# Editing a nanobody against a bacterial acetyltransferase

The target is a bacterial acetyltransferase (GNAT) family protein.

Target sequence: MPNTLFAVQIICEGVPIGMGRVIGDGGSFYQVVDIAVLPAHQGRGLGKRIMAAISDFIAREVPESAYVSLIADGEAYRLYEQFGFALTAPASQGMALKKTAG

Starting nanobody, numbered sequentially along the chain: QWQLVESGGGLVQAGGSLRLSCTASGFTVSDYDMGWYRQTAGNEREWVAFIDIDGDIDYADSVKGRFTISRDNAKNTVYLQMNSLKPEDTAVYYCATLKAYSGGIYTLAEYWGQGTPVTVSS

Computed backbone of the complex, before any changes:
Amino acid sequence: MPNTLFAVQIICEGVPIGMGRVIGDGGSFYQVVDIAVLPAHQGRGLGKRIMAAISDFIAREVPESAYVSLIADGEAYRLYEQFGFALTAPASQGMALKKTAG
Amino acid sequence: QWQLVESGGGLVQAGGSLRLSCTASGFTVSDYDMGWYRQTAGNEREWVAFIDIDGDIDYADSVKGRFTISRDNAKNTVYLQMNSLKPEDTAVYYCATLKAYSGGIYTLAEYWGQGTPVTVSS
């Protein structure tokens, strides 16, 4: 995938069952995206393993002055907090545009 | 060189107990999430229990209240204490962890021991 700086996957019996990615410009702005574990494999702490790998990449490769962000769905913020992410509200507001075909 | 060696399996009557051991070499068990799985012939491996790096523990619903996972860091060993055993607990029991593999994509893959068979007779 173009613009992916780091990707991690979890393989069970030869099949990918979890993933995560870091995208960014290689300089000052990065985003953690595509954190997913297949439903049949959830509840085994695999999201924590994905985030640990991503956190190690950030520590090694991302410059100290960079901004690293993500969008947390539902209760996922509890996982991301363990790795140093914090809500940006009220100082900043997350905003999104969903591009549609029509 | 990583190695996981399970032991402690055997034949036991229903209602009985067994303690399985998983001794690791090549890595320190407290640095990794460690899990127990089981498999019957013709079926996929079923997750049973895990203990993570932080010491957090969880169990499959089918074994909650009967099985206990623990680790002894001095012996580099993870245990599964199995109580109130039922015939449906009959399986080959494996310990496992996630091992990182280098390549184009950073990959975490399950790393397995050889297994220890458990038979629970009715």

All structures and binding effects described here are computed predictions; none is measured.

Design 1. Two edits are made in the binder's third variable loop, CDR3: p.Leu98Ile + p.Ala109Ile. Leu98 rests against target Arg49, while Ala109 only grazes target Ile11. The predicted outcome for binding is a large decline, and the starting nanobody remains the current lead. The variant cannot be placed reliably on the target, so no contacts show which edit is responsible.

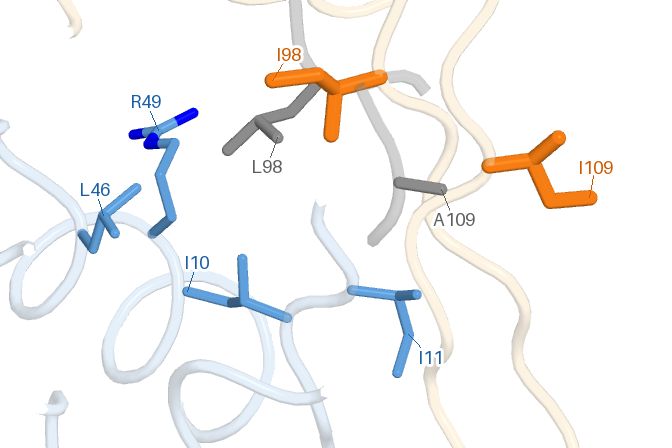
The p.Leu98Ile + p.Ala109Ile edits, with old side chains gray, new ones orange, and target Ile10, Ile11, Leu46 and Arg49 blue. Dashes in these pictures mark polar contacts in a single prediction; a bond that most other predictions lack is treated as absent in the text.

Design 2. The binder is modified through p.Leu108Phe + p.Ala109Tyr in CDR3. Leu108 contacts target Val8, Ile10 and Arg49 and forms backbone hydrogen bonds with Gln9 and Ile11 of a target strand; Ala109 just reaches that Ile11. Predicted affinity rises, and both edits enter the current lead. Phe108 keeps those contacts and adds target Ala53, Tyr109 lies against target Ile11, and binder Phe50 gains target Gly45. The rings probably bury more nonpolar surface, though their contributions cannot be separated.

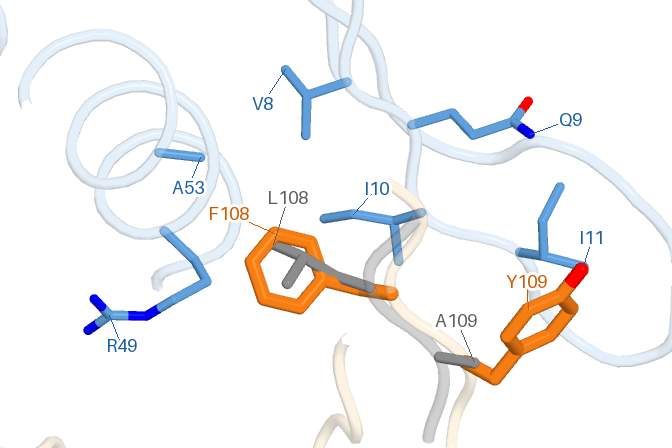
The p.Leu108Phe + p.Ala109Tyr edits beside target Val8 through Ile11, Arg49 and Ala53.

Design 3. The edits are p.Asp52Trp + p.Phe108Trp. Asp52, in CDR2, forms a salt bridge with target Lys48, and Phe108 sits among target Val8, Ile10, Arg49 and Ala53. When the pair is introduced, the modelled complex is much weaker. No dependable binding geometry emerges. A lost charge pair, crowding at position 108, or both could be the cause.

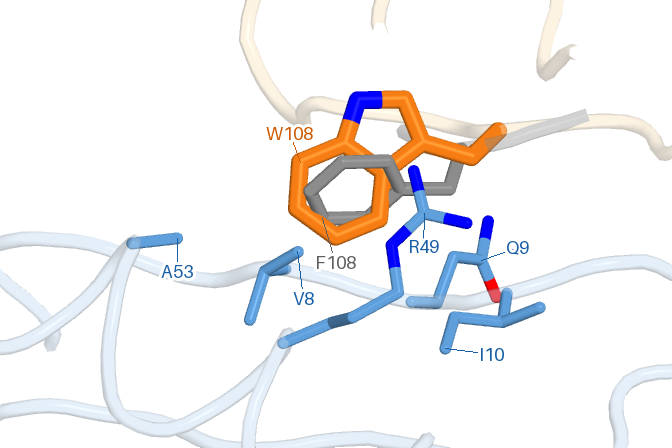
The p.Phe108Trp edit among target Val8, Gln9, Ile10, Arg49 and Ala53.

Design 4. A change is made to CDR2: p.Asp52Trp + p.Asp56Tyr. Both aspartates form salt bridges with target Lys48 in the current lead. The predicted outcome is a steep decline in binding. Trp52 leans on target Lys48 and Arg49, Tyr56 finds no steady partner, and binder Phe50 and Thr107 lose packing contacts. Neutral rings seem to be poor substitutes for negative charges around this lysine.

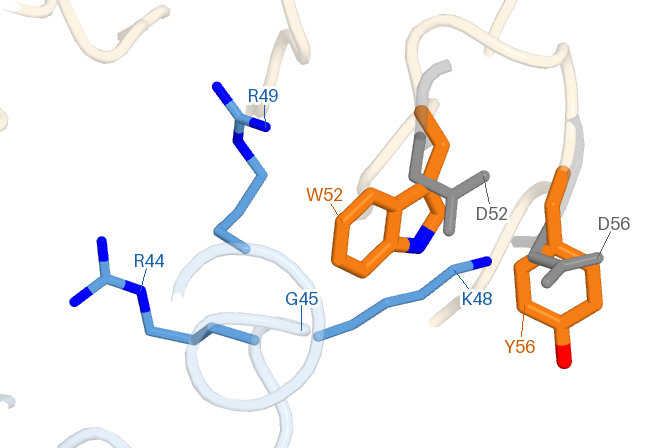
The p.Asp52Trp + p.Asp56Tyr edits near target Arg44, Gly45, Lys48 and Arg49.

Design 5. CDR3 is modified through p.Phe108Trp + p.Tyr109Met. Phe108 touches both the target strand and the helix carrying Arg49, while Tyr109 covers target Ile11. Predicted affinity falls sharply, and the binder's placement becomes uncertain. This design shares Trp108 with design 3, suggesting that the double ring is too bulky here, although neither tests it alone.

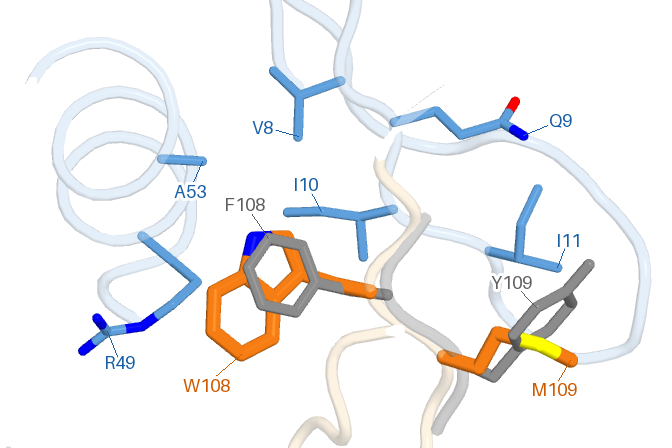
The p.Phe108Trp + p.Tyr109Met edits with target Val8 through Ile11, Arg49 and Ala53.

Design 6. The edits p.Asp56Gln + p.Thr107Phe span two loops. Asp56 pairs with target Lys48; Thr107, in CDR3, hydrogen-bonds to target Gln9 and nestles against it and Ile11. When they are introduced, the computed complex is far weaker. There is no trustworthy structure to inspect, but glutamine lacks the charge and phenylalanine the hydroxyl of the residues they replace, and either loss could matter.

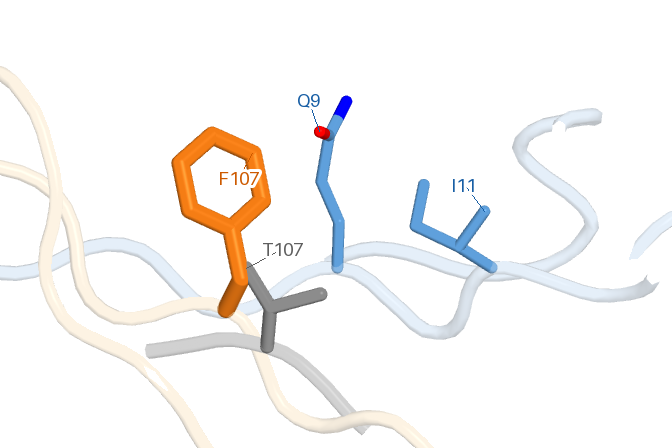
The p.Thr107Phe edit beside target Gln9 and Ile11.

Design 7. The binder receives p.Phe50Asn + p.Thr107Glu. Phe50, in CDR2, lies against Arg44 and Gly45 of a target loop, and Thr107 engages target Gln9 and Ile11. The predicted outcome for binding is a large decline. The new contacts cannot be read with confidence; removing the ring from the target arginine, or putting a charge beside the target isoleucine, may be costly.

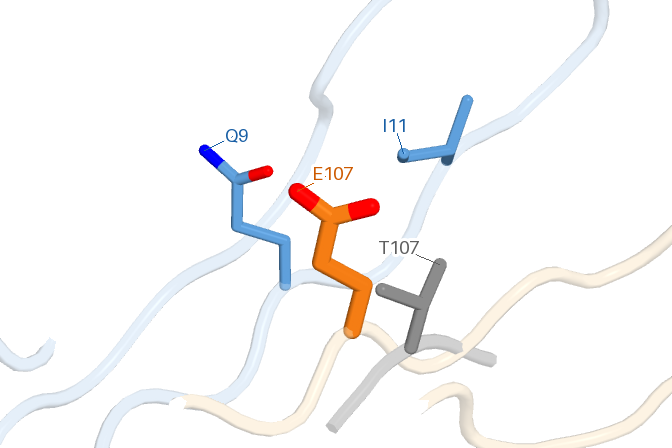
The p.Thr107Glu edit with target Gln9 and Ile11.

Design 8. It is through p.Ile105His + p.Thr107Gly that CDR3 is modified. Ile105 covers target Ala7, Val8 and Gln9, and Thr107 hydrogen-bonds to that glutamine. Expected affinity falls steeply, with no reliable bound arrangement. Histidine is more polar than isoleucine, and glycine removes a side chain while loosening the backbone, so either might unsettle the pairing with the target strand.

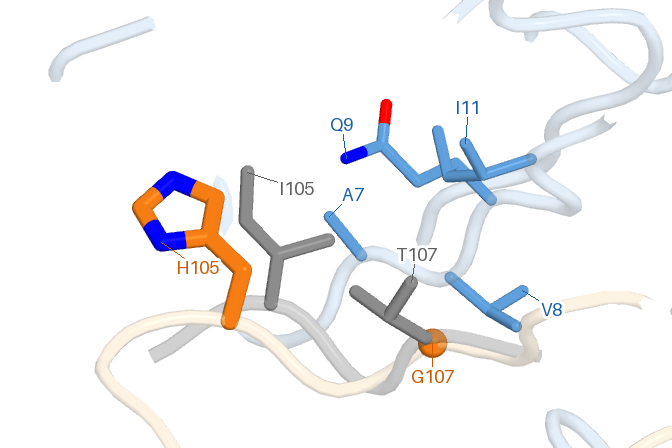
The p.Ile105His + p.Thr107Gly edits along target Ala7, Val8, Gln9 and Ile11.

Design 9. The edits are p.Ile105Tyr + p.Phe108Asp. Ile105 lies along target Ala7 through Gln9, and Phe108 contacts target Val8, Ile10, Arg49 and Ala53. When both are introduced, the predicted complex is much weaker, and its geometry is unresolved. Burying aspartate among mostly nonpolar neighbours is a plausible penalty, but the larger residue at 105 may contribute.

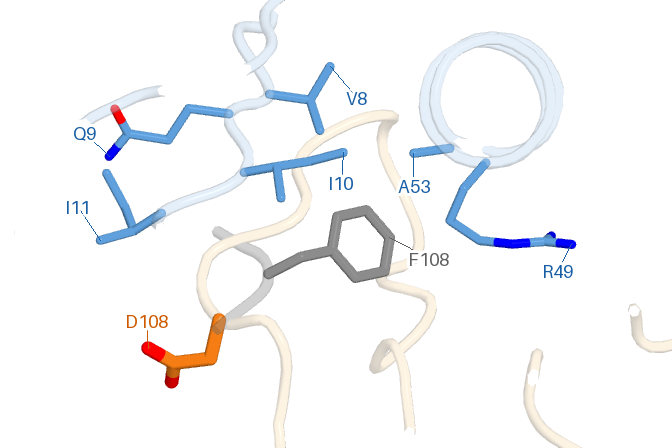
The p.Phe108Asp edit, laid onto the earlier design's pose, with target Val8 through Ile11, Arg49 and Ala53.

Design 10. A change is made at two aromatic positions: p.Phe50Asp + p.Tyr109Trp. Phe50 meets target Arg44 and Gly45, and Tyr109 meets target Ile11. The computed outcome is a large decline in binding, with no credible placement to explain it. As in design 7, the ring at 50 may be missed, even though aspartate could in principle pair with arginine.

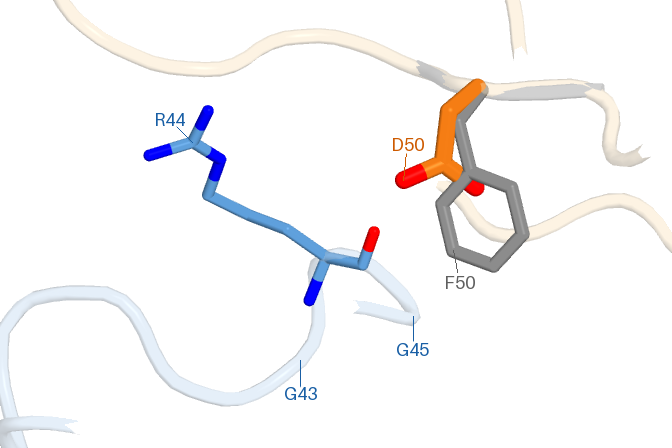
The p.Phe50Asp edit, laid onto the earlier design's pose, near target Gly43, Arg44 and Gly45.

Design 11. The binder is modified through p.Asp58Asn + p.Phe108Leu. Asp58, in CDR2, only brushes target Gly43, while Phe108 spans the target's strand and helix. Predicted affinity rises, and both edits join the current lead. Asn58 settles against target Gly43 and Arg44. In the binder's framework, Trp47 gains a hydrogen bond to the backbone of target Gln42, and Trp112 reaches target Cys12 and Glu13. The restored Leu108 keeps the backbone bonds but packs only against target Ile10, so the gains elsewhere probably outweigh its reduced reach.

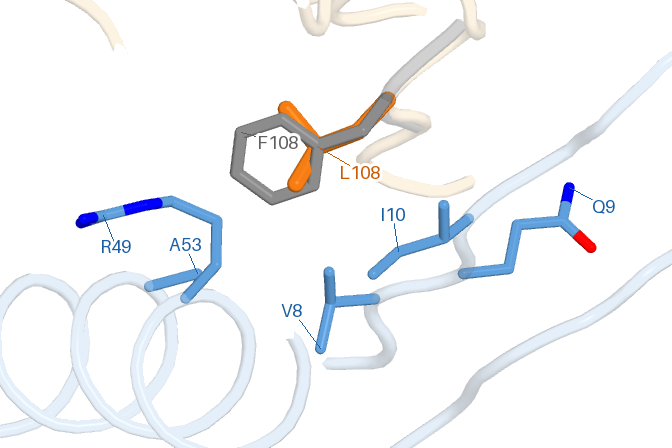
The p.Phe108Leu edit among target Val8, Gln9, Ile10, Arg49 and Ala53.

Design 12. The edits p.Gly104Ser + p.Glu110Ile lie in CDR3. Gly104 has no steady partner; Glu110 touches target Cys12, forms a salt bridge with target Arg44 and bonds to the backbone of target Ile11. When they are introduced, the modelled complex is tighter, and this becomes the current lead. Ser104 still makes no steady contact, and Ile110 keeps everything but the salt bridge. Binder Arg45 now pairs with target Glu13, and binder Leu98 meets target Leu46 and Arg49. Isoleucine's preference for strands may help seat the loop, but neither edit is isolated.

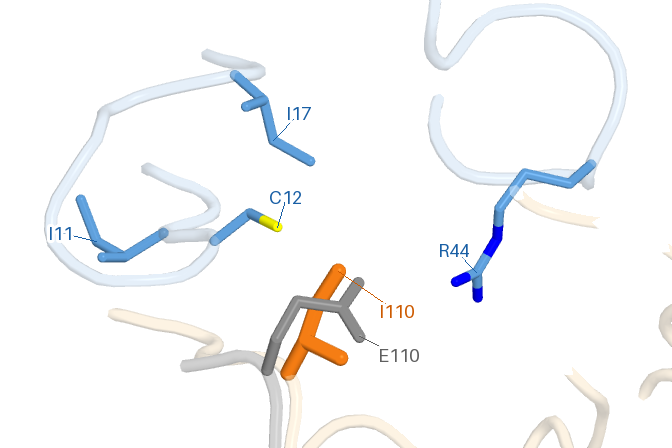
The p.Glu110Ile edit with target Ile11, Cys12, Ile17 and Arg44.

Design 13. The binder receives p.Asp33Glu + p.Tyr106Arg. Asp33, in CDR1, forms a salt bridge with target Arg49. Tyr106, in CDR3, rests on target Phe6, Val8 and Ala53 and makes backbone bonds with target Ala7 and Gln9. The predicted outcome for binding is a decline. Glu33 preserves the bridge, whereas Arg106 retains only target Phe6 and Gln9, making the loss of the tyrosine ring the likelier cause.

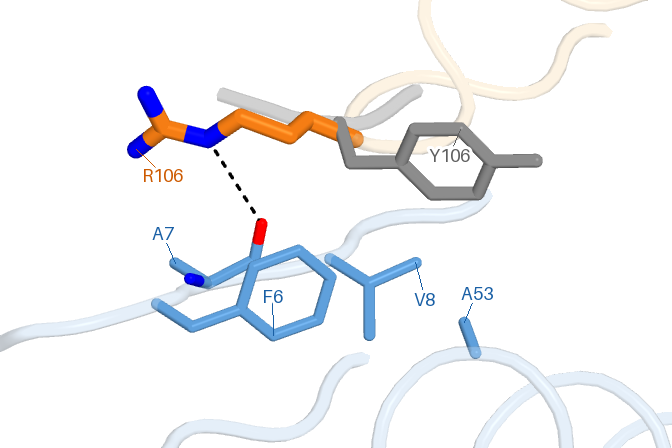
The p.Tyr106Arg edit beside target Phe6, Ala7, Val8 and Ala53.

Design 14. It is through p.Asn58Asp + p.Ile105Val that the binder is modified. Asn58 contacts target Gly43 and Arg44, and Ile105 contacts target Ala7 through Gln9. Computed affinity falls sharply. Val105 keeps the same partners, but Asp58 scarcely reaches the target loop, and binder Trp47 loses target Gln42 and Gly43. This mirrors design 11 and suggests that a neutral amide suits position 58, though the smaller valine could also cost something.

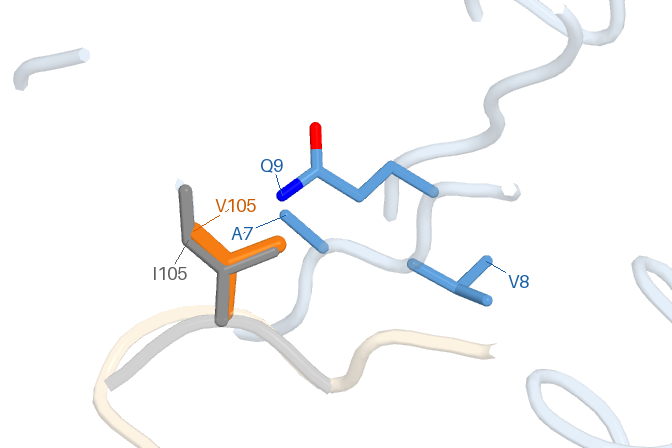
The p.Ile105Val edit along target Ala7, Val8 and Gln9.

Design 15. The edits are p.Asp54Tyr + p.Tyr106Ile. Asp54, in CDR2, pairs with target Lys48, and Tyr106 covers target Phe6, Val8 and Ala53. When the two are introduced, the predicted complex is far weaker. Its structure is too uncertain to interpret, but both the missing charge and the missing ring are reasonable suspects.

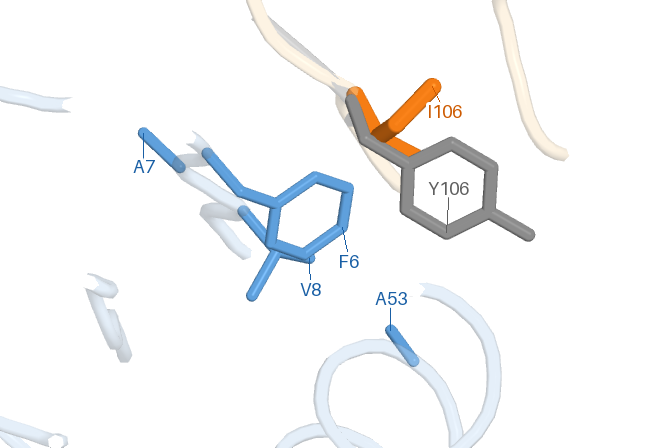
The p.Tyr106Ile edit near target Phe6, Ala7, Val8 and Ala53.

Design 16. Two aspartates are placed in the binder: p.Ile53Asp + p.Leu108Asp. Ile53, in CDR2, skims target Arg49, and Leu108 presses on target Ile10. The expected outcome is a decline in binding. Asp53 gains a salt bridge with target Arg49, while Asp108 keeps the backbone bonds but loses the side-chain packing. The new charge pair apparently cannot make up for losing a nonpolar residue at 108.

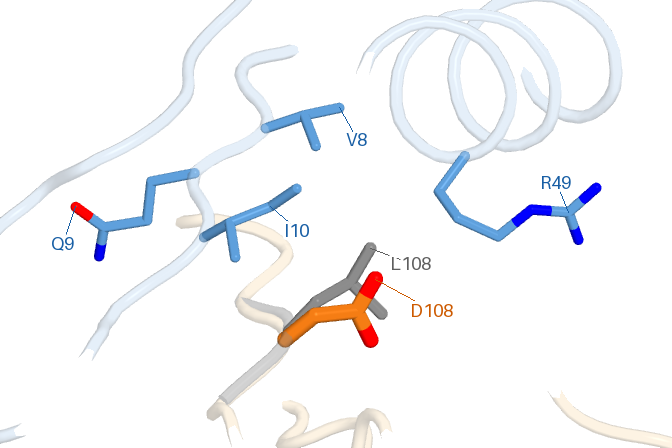
The p.Leu108Asp edit with target Val8, Gln9, Ile10 and Arg49.

Design 17. The binder is modified through p.Asp54Trp + p.Leu98Val. Asp54 forms a salt bridge with target Lys48, and Leu98 touches target Leu46 and Arg49. Predicted affinity falls steeply. Trp54 lies against target Lys48 and Ala52, Val98 hardly reaches target Leu46, and binder Leu108 picks up target Val8 and Arg49. The added packing seems insufficient to offset the lost charge pair and the shorter side chain at 98.

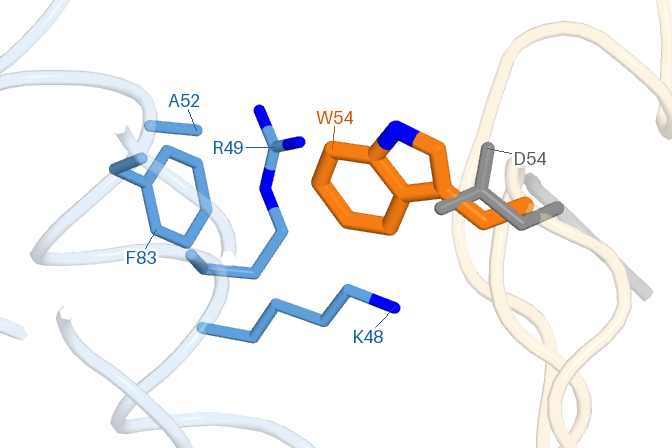
The p.Asp54Trp edit near target Lys48, Arg49, Ala52 and Phe83.

Design 18. The edits are p.Asn58Glu + p.Tyr109Ala. Asn58 sits against target Gly43 and Arg44, and Tyr109 against target Ile11. When they are introduced, the modelled complex is weaker. Glu58 has no steady partner, Ala109 makes only glancing contact, and binder Trp47 again loses target Gln42 and Gly43. An acid at 58 appears to fit this loop poorly, although removing the tyrosine may matter too.

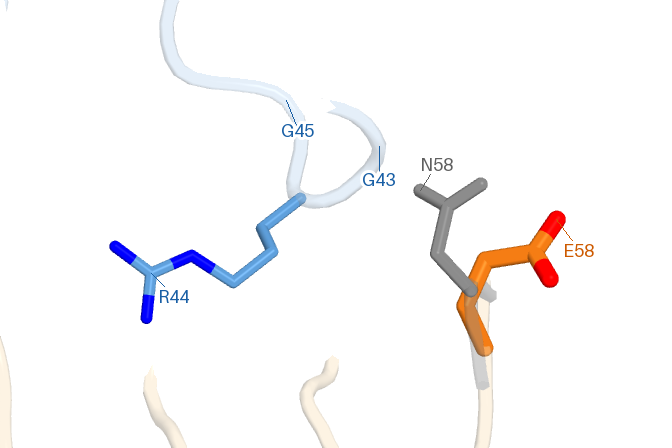
The p.Asn58Glu edit beside target Gly43, Arg44 and Gly45.

Design 19. A change is made to the binder: p.Phe50Gly + p.Thr107Gln. Phe50 supports target Arg44, and Thr107 fits against target Gln9 and Ile11. The predicted outcome for binding is a decline. Gly50 makes no steady contact, and Gln107 keeps the hydrogen bond to target Gln9 without the packing. Binder Arg45 and Trp47 also lose contacts, suggesting that the loosening spreads beyond the edited sites.

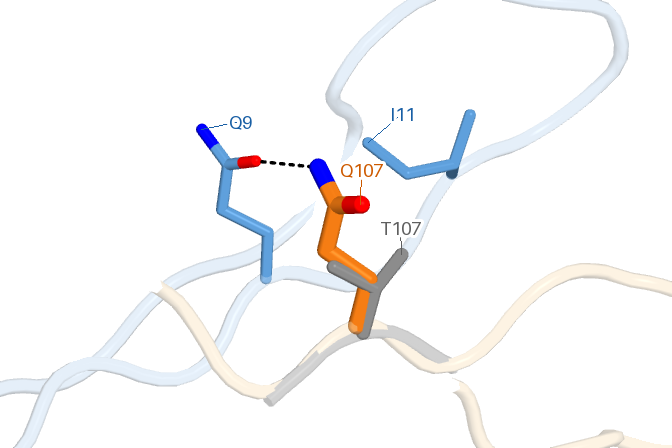
The p.Thr107Gln edit next to target Gln9 and Ile11.

The best overall is design 12, which has a confidently modelled interface and is predicted to bind far better than the starting nanobody. It carries p.Asp58Asn + p.Gly104Ser + p.Ala109Tyr + p.Glu110Ile, with position 108 back at leucine.

Final sequence: QWQLVESGGGLVQAGGSLRLSCTASGFTVSDYDMGWYRQTAGNEREWVAFIDIDGDINYADSVKGRFTISRDNAKNTVYLQMNSLKPEDTAVYYCATLKAYSGSIYTLYIYWGQGTPVTVSS

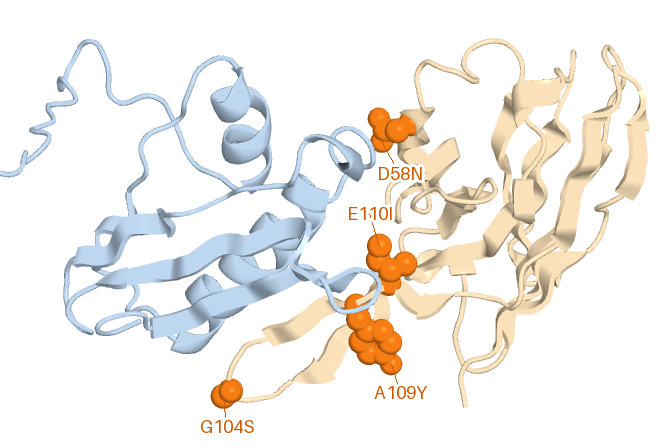
The whole final complex, with the target pale blue, the binder pale orange and the side chains that differ from the start as orange spheres.

The predictions favour a binder whose CDR3 runs along the target strand from Phe6 to Cys12, held by backbone hydrogen bonds from binder positions 106, 108 and 110. The preferred side chains are mostly hydrophobic: isoleucine at 105 and 110, tyrosine at 106 and 109, and leucine or phenylalanine at 108. Threonine at 107 supplies both packing and a hydrogen bond.

At the target helix, they favour opposite charges: binder Asp52, Asp54 and Asp56 around target Lys48, and binder Asp33 at target Arg49, with binder Leu98 packed alongside. The target loop around Arg44 is best met by the binder's aromatic Tyr37, Trp47 and Phe50 and its neutral Asn58. Binder Arg45 and Trp112 extend the interface to target Glu13 and Cys12.

The predictions disfavour trading the acids around target Lys48 for neutral residues, removing the rings at binder positions 50 or 106, replacing Leu98 or Thr107, placing an acid at 58, and putting tryptophan or aspartate at 108. Because every design changes two residues, each single-position preference remains an inference.